Interviewer: What is the target, and what is its site like?

Designer: It is a NIPSNAP family protein, possibly a single domain of one. The site spans helices, strands and loops, mixing charged side chains with nonpolar patches. Everything said here about structures and binding comes from computation rather than measurement.

Interviewer: The target sequence is: MAIFEAESWFPIQGKEAEHDAAMQNFLKWVGAHRHLFKEWKSLRYYVKEIAGPNSGRHFIVWEYEDLASFEAYKKRRRDYPGPYAEYKKNDPYHLGVMDHRNMEVEIWYEIDRPLWLE

The starting binder, a nanobody numbered sequentially along its chain, is: QLQLQESGPGLVKPSETLSLTCTVSGGSVSSFGFDWGWIRQPPGKGLEWIGDIFLLRITYYNPSLENRVTISVDTSKNQFSLKLSSVTAADTAVYYCARGVGSFRDPDEFAVRGQGTLVTVSS

Predicted structure:
Amino acid sequence: MAIFEAESWFPIQGKEAEHDAAMQNFLKWVGAHRHLFKEWKSLRYYVKEIAGPNSGRHFIVWEYEDLASFEAYKKRRRDYPGPYAEYKKNDPYHLGVMDHRNMEVEIWYEIDRPLWLE
Amino acid sequence: QLQLQESGPGLVKPSETLSLTCTVSGGSVSSFGFDWGWIRQPPGKGLEWIGDIFLLRITYYNPSLENRVTISVDTSKNQFSLKLSSVTAADTAVYYCARGVGSFRDPDEFAVRGQGTLVTVSS
């Protein structure tokens, strides 16, 4: 059953330009190093345009094949070993541009596809 | 806003077990993708990583402490805790609970941590 990891945050106030540049570099870097992220079946990046107090909140949704794939990636990346040391330099989480105190992470399941409108 | 608060006895006798609890507010200890852990600072020394719990069930401990440390999570109380057995005067330190991602072995990279609590080991 597909698993979606939704991580959301506000940029640090006054660092919006740096945050946006870091996100562009992150997406470019990941695209050039896809072999490090084999469990990521998809990655989609959004901004909440109109969401009351969450207006302007950024979020990424990663797709994994299942919970085991999610766990395997997280364990392999932990402490940024080997080639992930270079990833750490390009991971916006560690670049001082995200407000970690308002960060949220959720895990989602897909609802039964016969209920979808396509 | 996420906040972490340490609680527990400030004085522990040698050979006993140090027990601390971290209460999480403004967020959930059940959030995946974060690591929940403990660091300490002995008097006049740098920060030392004690251990952490990942995905609510995978524990990592500093090898120098591994036989004496237990870290656990209570999701119903939104808390996680530290037990350090067989303490000596060398375990006197300011203890911090913290939330991190993938860099717990470098305590300078904890993104969110509590204010700290002094624990003194003394007879």

In the binder's CDR2 loop, Arg57 forms a salt bridge with target Glu71. What happens to affinity with R57G?

Designer: Predicted affinity holds steady. Glycine makes no lasting contact, so the bridge seems dispensable. The start remains the running best.

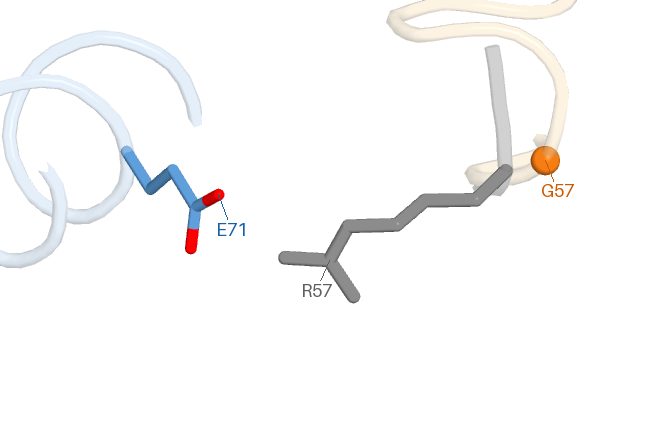
R57G beside target Glu71, with the old side chain gray, the new residue orange and the target blue. Dashes in these pictures mark polar contacts in a single prediction; some don't hold up in repeat predictions, and the text doesn't count them.

Interviewer: Val112, in the binder's CDR3, rests against target His100 and Arg101. Does V112Q bind more tightly than the running best?

Designer: No, predicted binding is weaker. This variant cannot be placed reliably on the target, so its contacts offer no explanation.

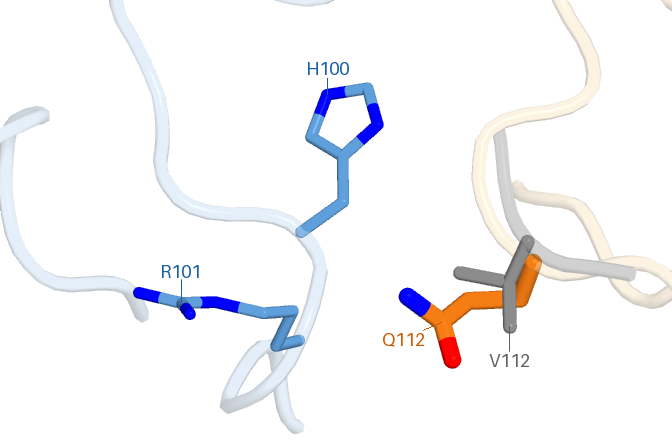
V112Q with target His100 and Arg101.

Interviewer: Binder Glu109, also in CDR3, pairs with target Lys88. Is E109D worse at binding?

Designer: No, it's predicted to be better, and becomes the running best. Asp109 keeps the salt bridge, adds a backbone hydrogen bond to target Tyr93 and touches target His94. Binder Phe104 also reaches target Tyr87. The shorter acid may draw the loop closer.

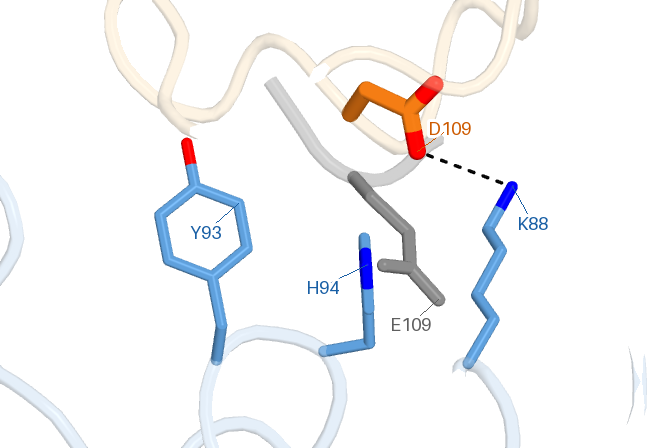
E109D with target Lys88, Tyr93 and His94, the old binder overlaid on the new pose.

Interviewer: Phe32, in the binder's CDR1, lies against target Ile107. What does F32W do to affinity?

Designer: Computed affinity stays about level. Tryptophan meets the same residue, and its larger ring apparently adds little, so phenylalanine stays.

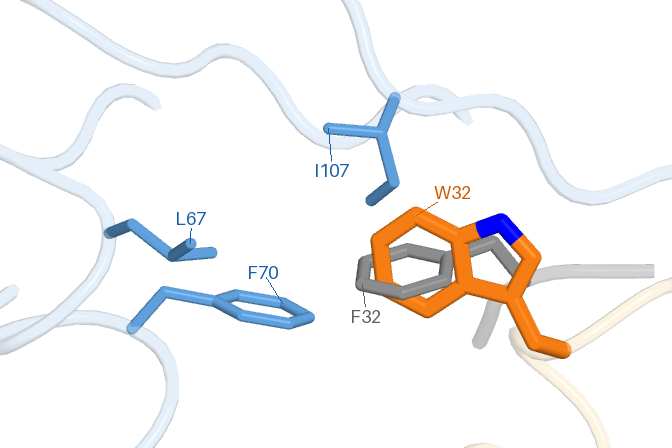
F32W with target Leu67, Phe70 and Ile107.

Interviewer: The binder's CDR3 Phe104 sits among target Arg77, Tyr84, Tyr87 and Lys88. Does F104Y bind more tightly?

Designer: No, modelled binding is essentially unchanged, and the edit is dropped. Tyrosine hydrogen-bonds to target Arg77 and Asp91 and trades contact with Tyr87 for His94, which also gains a backbone hydrogen bond from binder Gly102. The new bonds may only repay the cost of taking polar groups out of water.

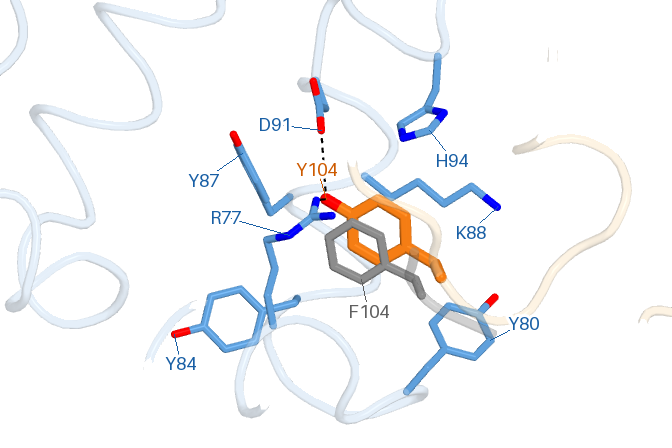
F104Y with target Arg77, Tyr84, Tyr87, Lys88, Asp91 and His94.

Interviewer: Binder Val112 still contacts target His100 and Arg101. Is V112Y worse than the running best?

Designer: Yes, it's predicted to be worse. Tyrosine keeps only Arg101, and binder Leu2 loses its backbone hydrogen bond to that residue. The ring probably fits poorly where compact valine sits well.

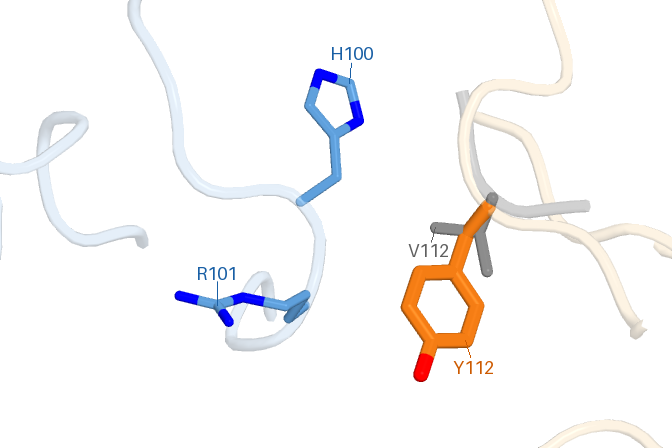
V112Y with target His100 and Arg101.

Interviewer: Tyr60, in the binder's CDR2, leans on target Arg78. What happens to affinity with Y60D?

Designer: Predicted affinity rises, and Y60D joins E109D in the running best. Aspartate forms a salt bridge with Arg78, which likely prefers an opposite charge to a neutral ring. Elsewhere, binder Gly102 and Phe104 gain contact with target His94, while binder Phe54 leaves target Phe70.

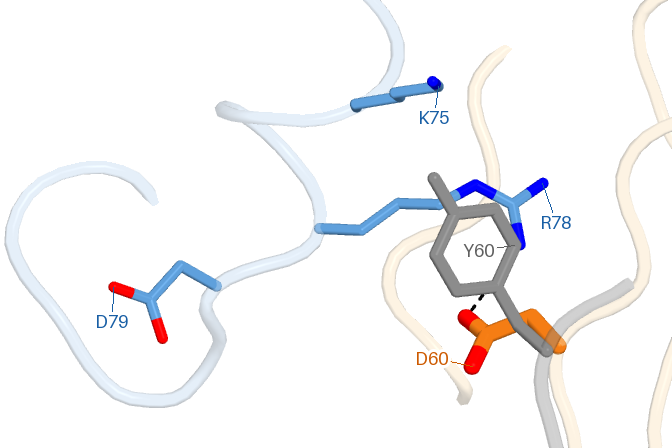
Y60D with target Lys75, Arg78 and Asp79.

Interviewer: The binder's CDR1 Phe34 covers target Met103, Glu104 and Val105. Does F34E tighten binding?

Designer: No, computed binding weakens. Glutamate retains only Val105, and binder Phe54 loses target Lys74. An acid seems ill suited to a largely nonpolar patch that already has an acid beside it.

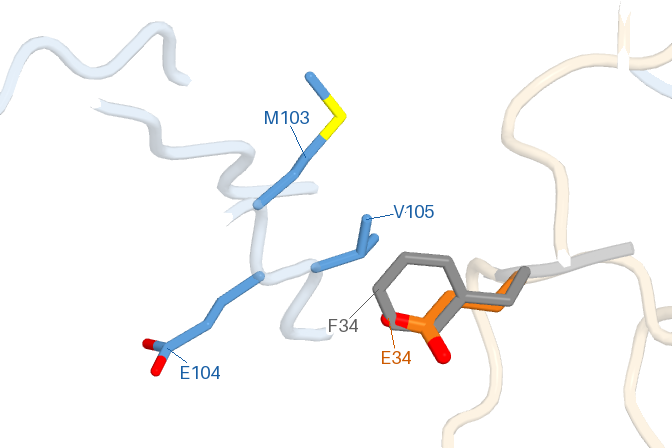
F34E with target Met103, Glu104 and Val105.

Interviewer: Binder Ile58, in CDR2, touches target Lys75. Is I58T worse at binding?

Designer: No, the predictions are comparable, and isoleucine stays. Threonine only grazes Lys75, while binder Leu55 picks up that contact and binder Phe54 loses target Lys74. Packing at position 58 appears to matter little.

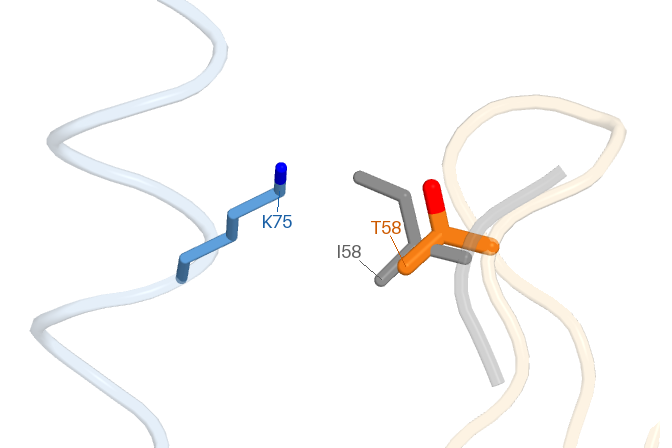
I58T with target Lys75.

Interviewer: In the same loop, binder Leu55 presses against Phe70 and Glu71 on a target helix. How does affinity respond to L55H?

Designer: Predicted affinity falls sharply. Histidine loses Phe70 and merely brushes Glu71, while binder Phe54 gains target Phe70 and loses target Arg78. A polar ring is probably a poor substitute for leucine's hydrophobic packing.

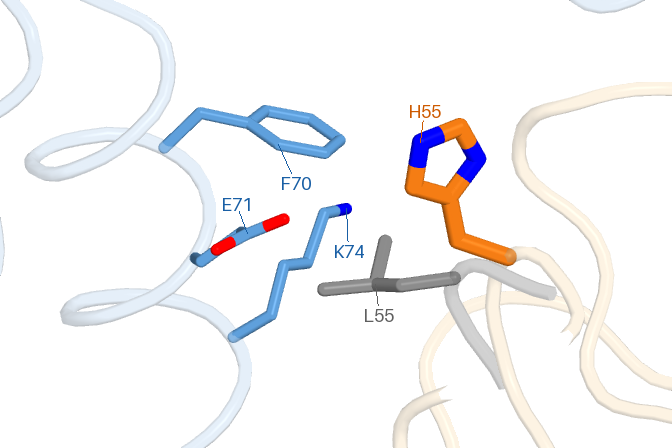
L55H with target Phe70, Glu71 and Lys74.

Interviewer: Binder Val112 lies against target His100 and the positively charged Arg101. Does V112D bind more tightly?

Designer: No, binding is expected to be weaker. Aspartate makes a salt bridge with Arg101 but gives up His100. Binder Phe34 and Phe54 also lose target Glu104 and Lys74, respectively. Taken with glutamine and tyrosine, this suggests the position needs a small nonpolar side chain more than a matching charge.

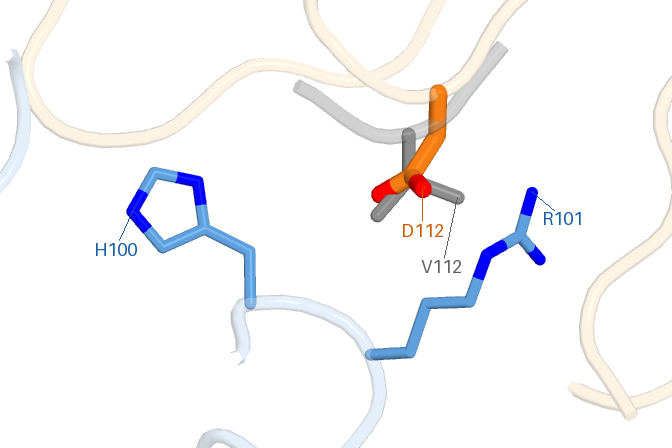
V112D with target His100 and Arg101.

Interviewer: Next door in CDR3, binder Ala111 touches target His100. Is A111P worse than the running best?

Designer: No, it's computed to be better, and is carried forward. Proline contacts target Tyr93 as well as His100, and binder Asp109 regains its backbone hydrogen bond to Tyr93. Binder Phe34 loses target Met103, and binder Gly102 and Phe104 lose target His94. Proline's added surface and rigidity may outweigh those losses.

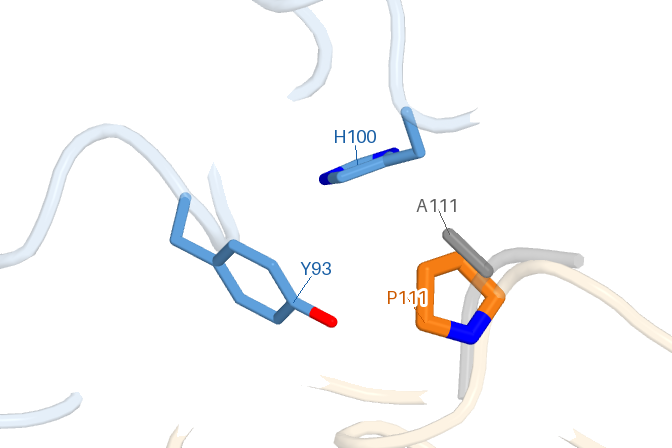
A111P with target Tyr93 and His100.

Interviewer: Binder Leu55 still meets target Phe70 and Glu71. What happens to affinity with L55I?

Designer: Modelled affinity holds steady, so leucine stays. Isoleucine keeps both contacts and adds target Lys74, while binder Phe34 recovers target Met103. Unlike histidine, it preserves an aliphatic surface, which seems to be what counts here.

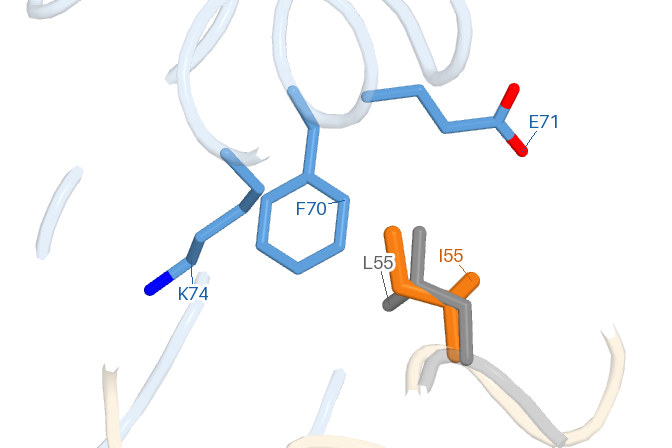
L55I with target Phe70, Glu71 and Lys74.

Interviewer: The binder's CDR2 Phe54 lies along target Lys75 and Arg78. Does F54M bind more tightly?

Designer: No, predicted binding is much the same, and phenylalanine is retained. Methionine settles against target Lys74 instead. This position changes partners across variants, which suggests a loose fit that doesn't require a ring.

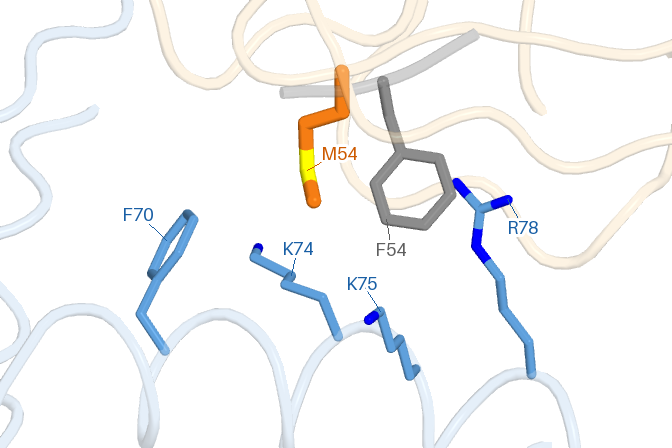
F54M with target Phe70, Lys74, Lys75 and Arg78.

Interviewer: Binder Val101, in CDR3, contacts target Tyr93, Met103 and Val105, with a backbone hydrogen bond to Tyr93. Is V101I worse?

Designer: No, they're predicted to be comparable, so valine stays. Isoleucine keeps those interactions and also reaches target Glu7, but extra carbon against a charged residue presumably offers little.

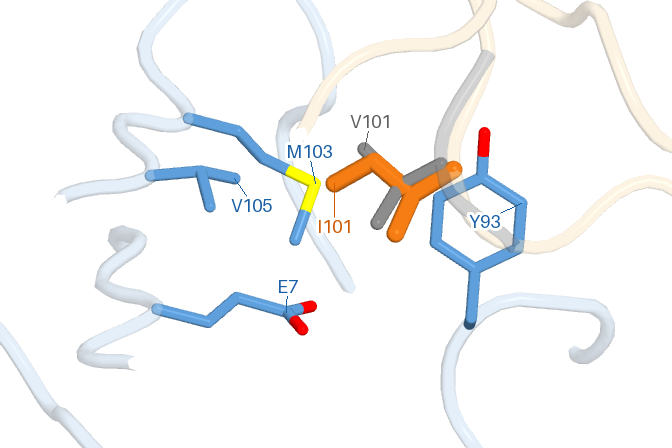
V101I with target Glu7, Tyr93, Met103 and Val105.

Interviewer: Binder Pro111 rests on target Tyr93 and His100. What does P111N do to affinity?

Designer: Computed affinity falls. Asparagine touches His100 and hydrogen-bonds to it, but leaves Tyr93, and binder Val101 and Asp109 lose their backbone hydrogen bonds to that tyrosine. Binder Asp60 also loses packing against target Arg78, though binder Gly102 and Phe104 regain target His94. Proline probably holds the loop against Tyr93 better than either asparagine or alanine.

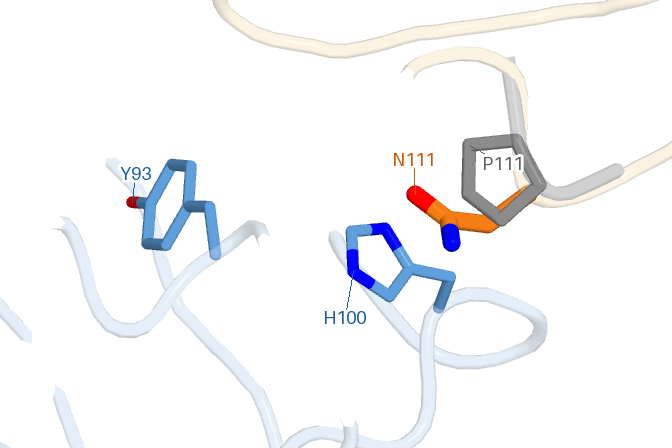
P111N with target Tyr93 and His100.

Interviewer: Which design ranks highest overall?

Designer: The one carrying E109D, Y60D and A111P. It is predicted to bind far better than the start, with a confidently modelled interface. Its sequence is: QLQLQESGPGLVKPSETLSLTCTVSGGSVSSFGFDWGWIRQPPGKGLEWIGDIFLLRITDYNPSLENRVTISVDTSKNQFSLKLSSVTAADTAVYYCARGVGSFRDPDDFPVRGQGTLVTVSS

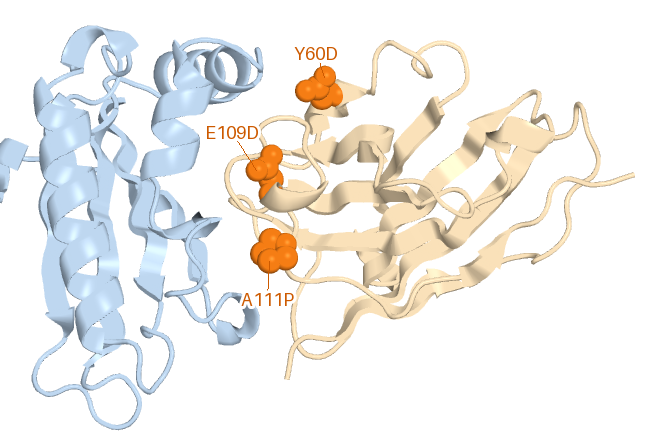
The whole final complex, with the target pale blue, the binder pale orange and the E109D, Y60D and A111P side chains as orange spheres.

Interviewer: What does this target want from a binder?

Designer: The predictions favor short acids facing its basic residues Arg78 and Lys88. In the best design, binder Asp35, Asp52 and Asp60 pair with the arginine, and binder Asp106 and Asp109 with the lysine.

Elsewhere they favor nonpolar side chains of a suitable shape. That means leucine or isoleucine at binder position 55 against target Phe70, phenylalanine at 34 over target Val105, proline at 111 against target Tyr93 and His100, and valine at 112 beside target His100 and Arg101. Binder Val101 and Phe104 make broad contacts and accept close relatives without gain, while positions 32, 54, 57 and 58 tolerate the substitutions tried.

On the binder, the predictions argue most strongly against histidine at 55, and also against glutamate at 34, asparagine at 111, and polar or bulky residues at 112. A new salt bridge or hydrogen bond is not expected to help when it displaces the packing these positions provide.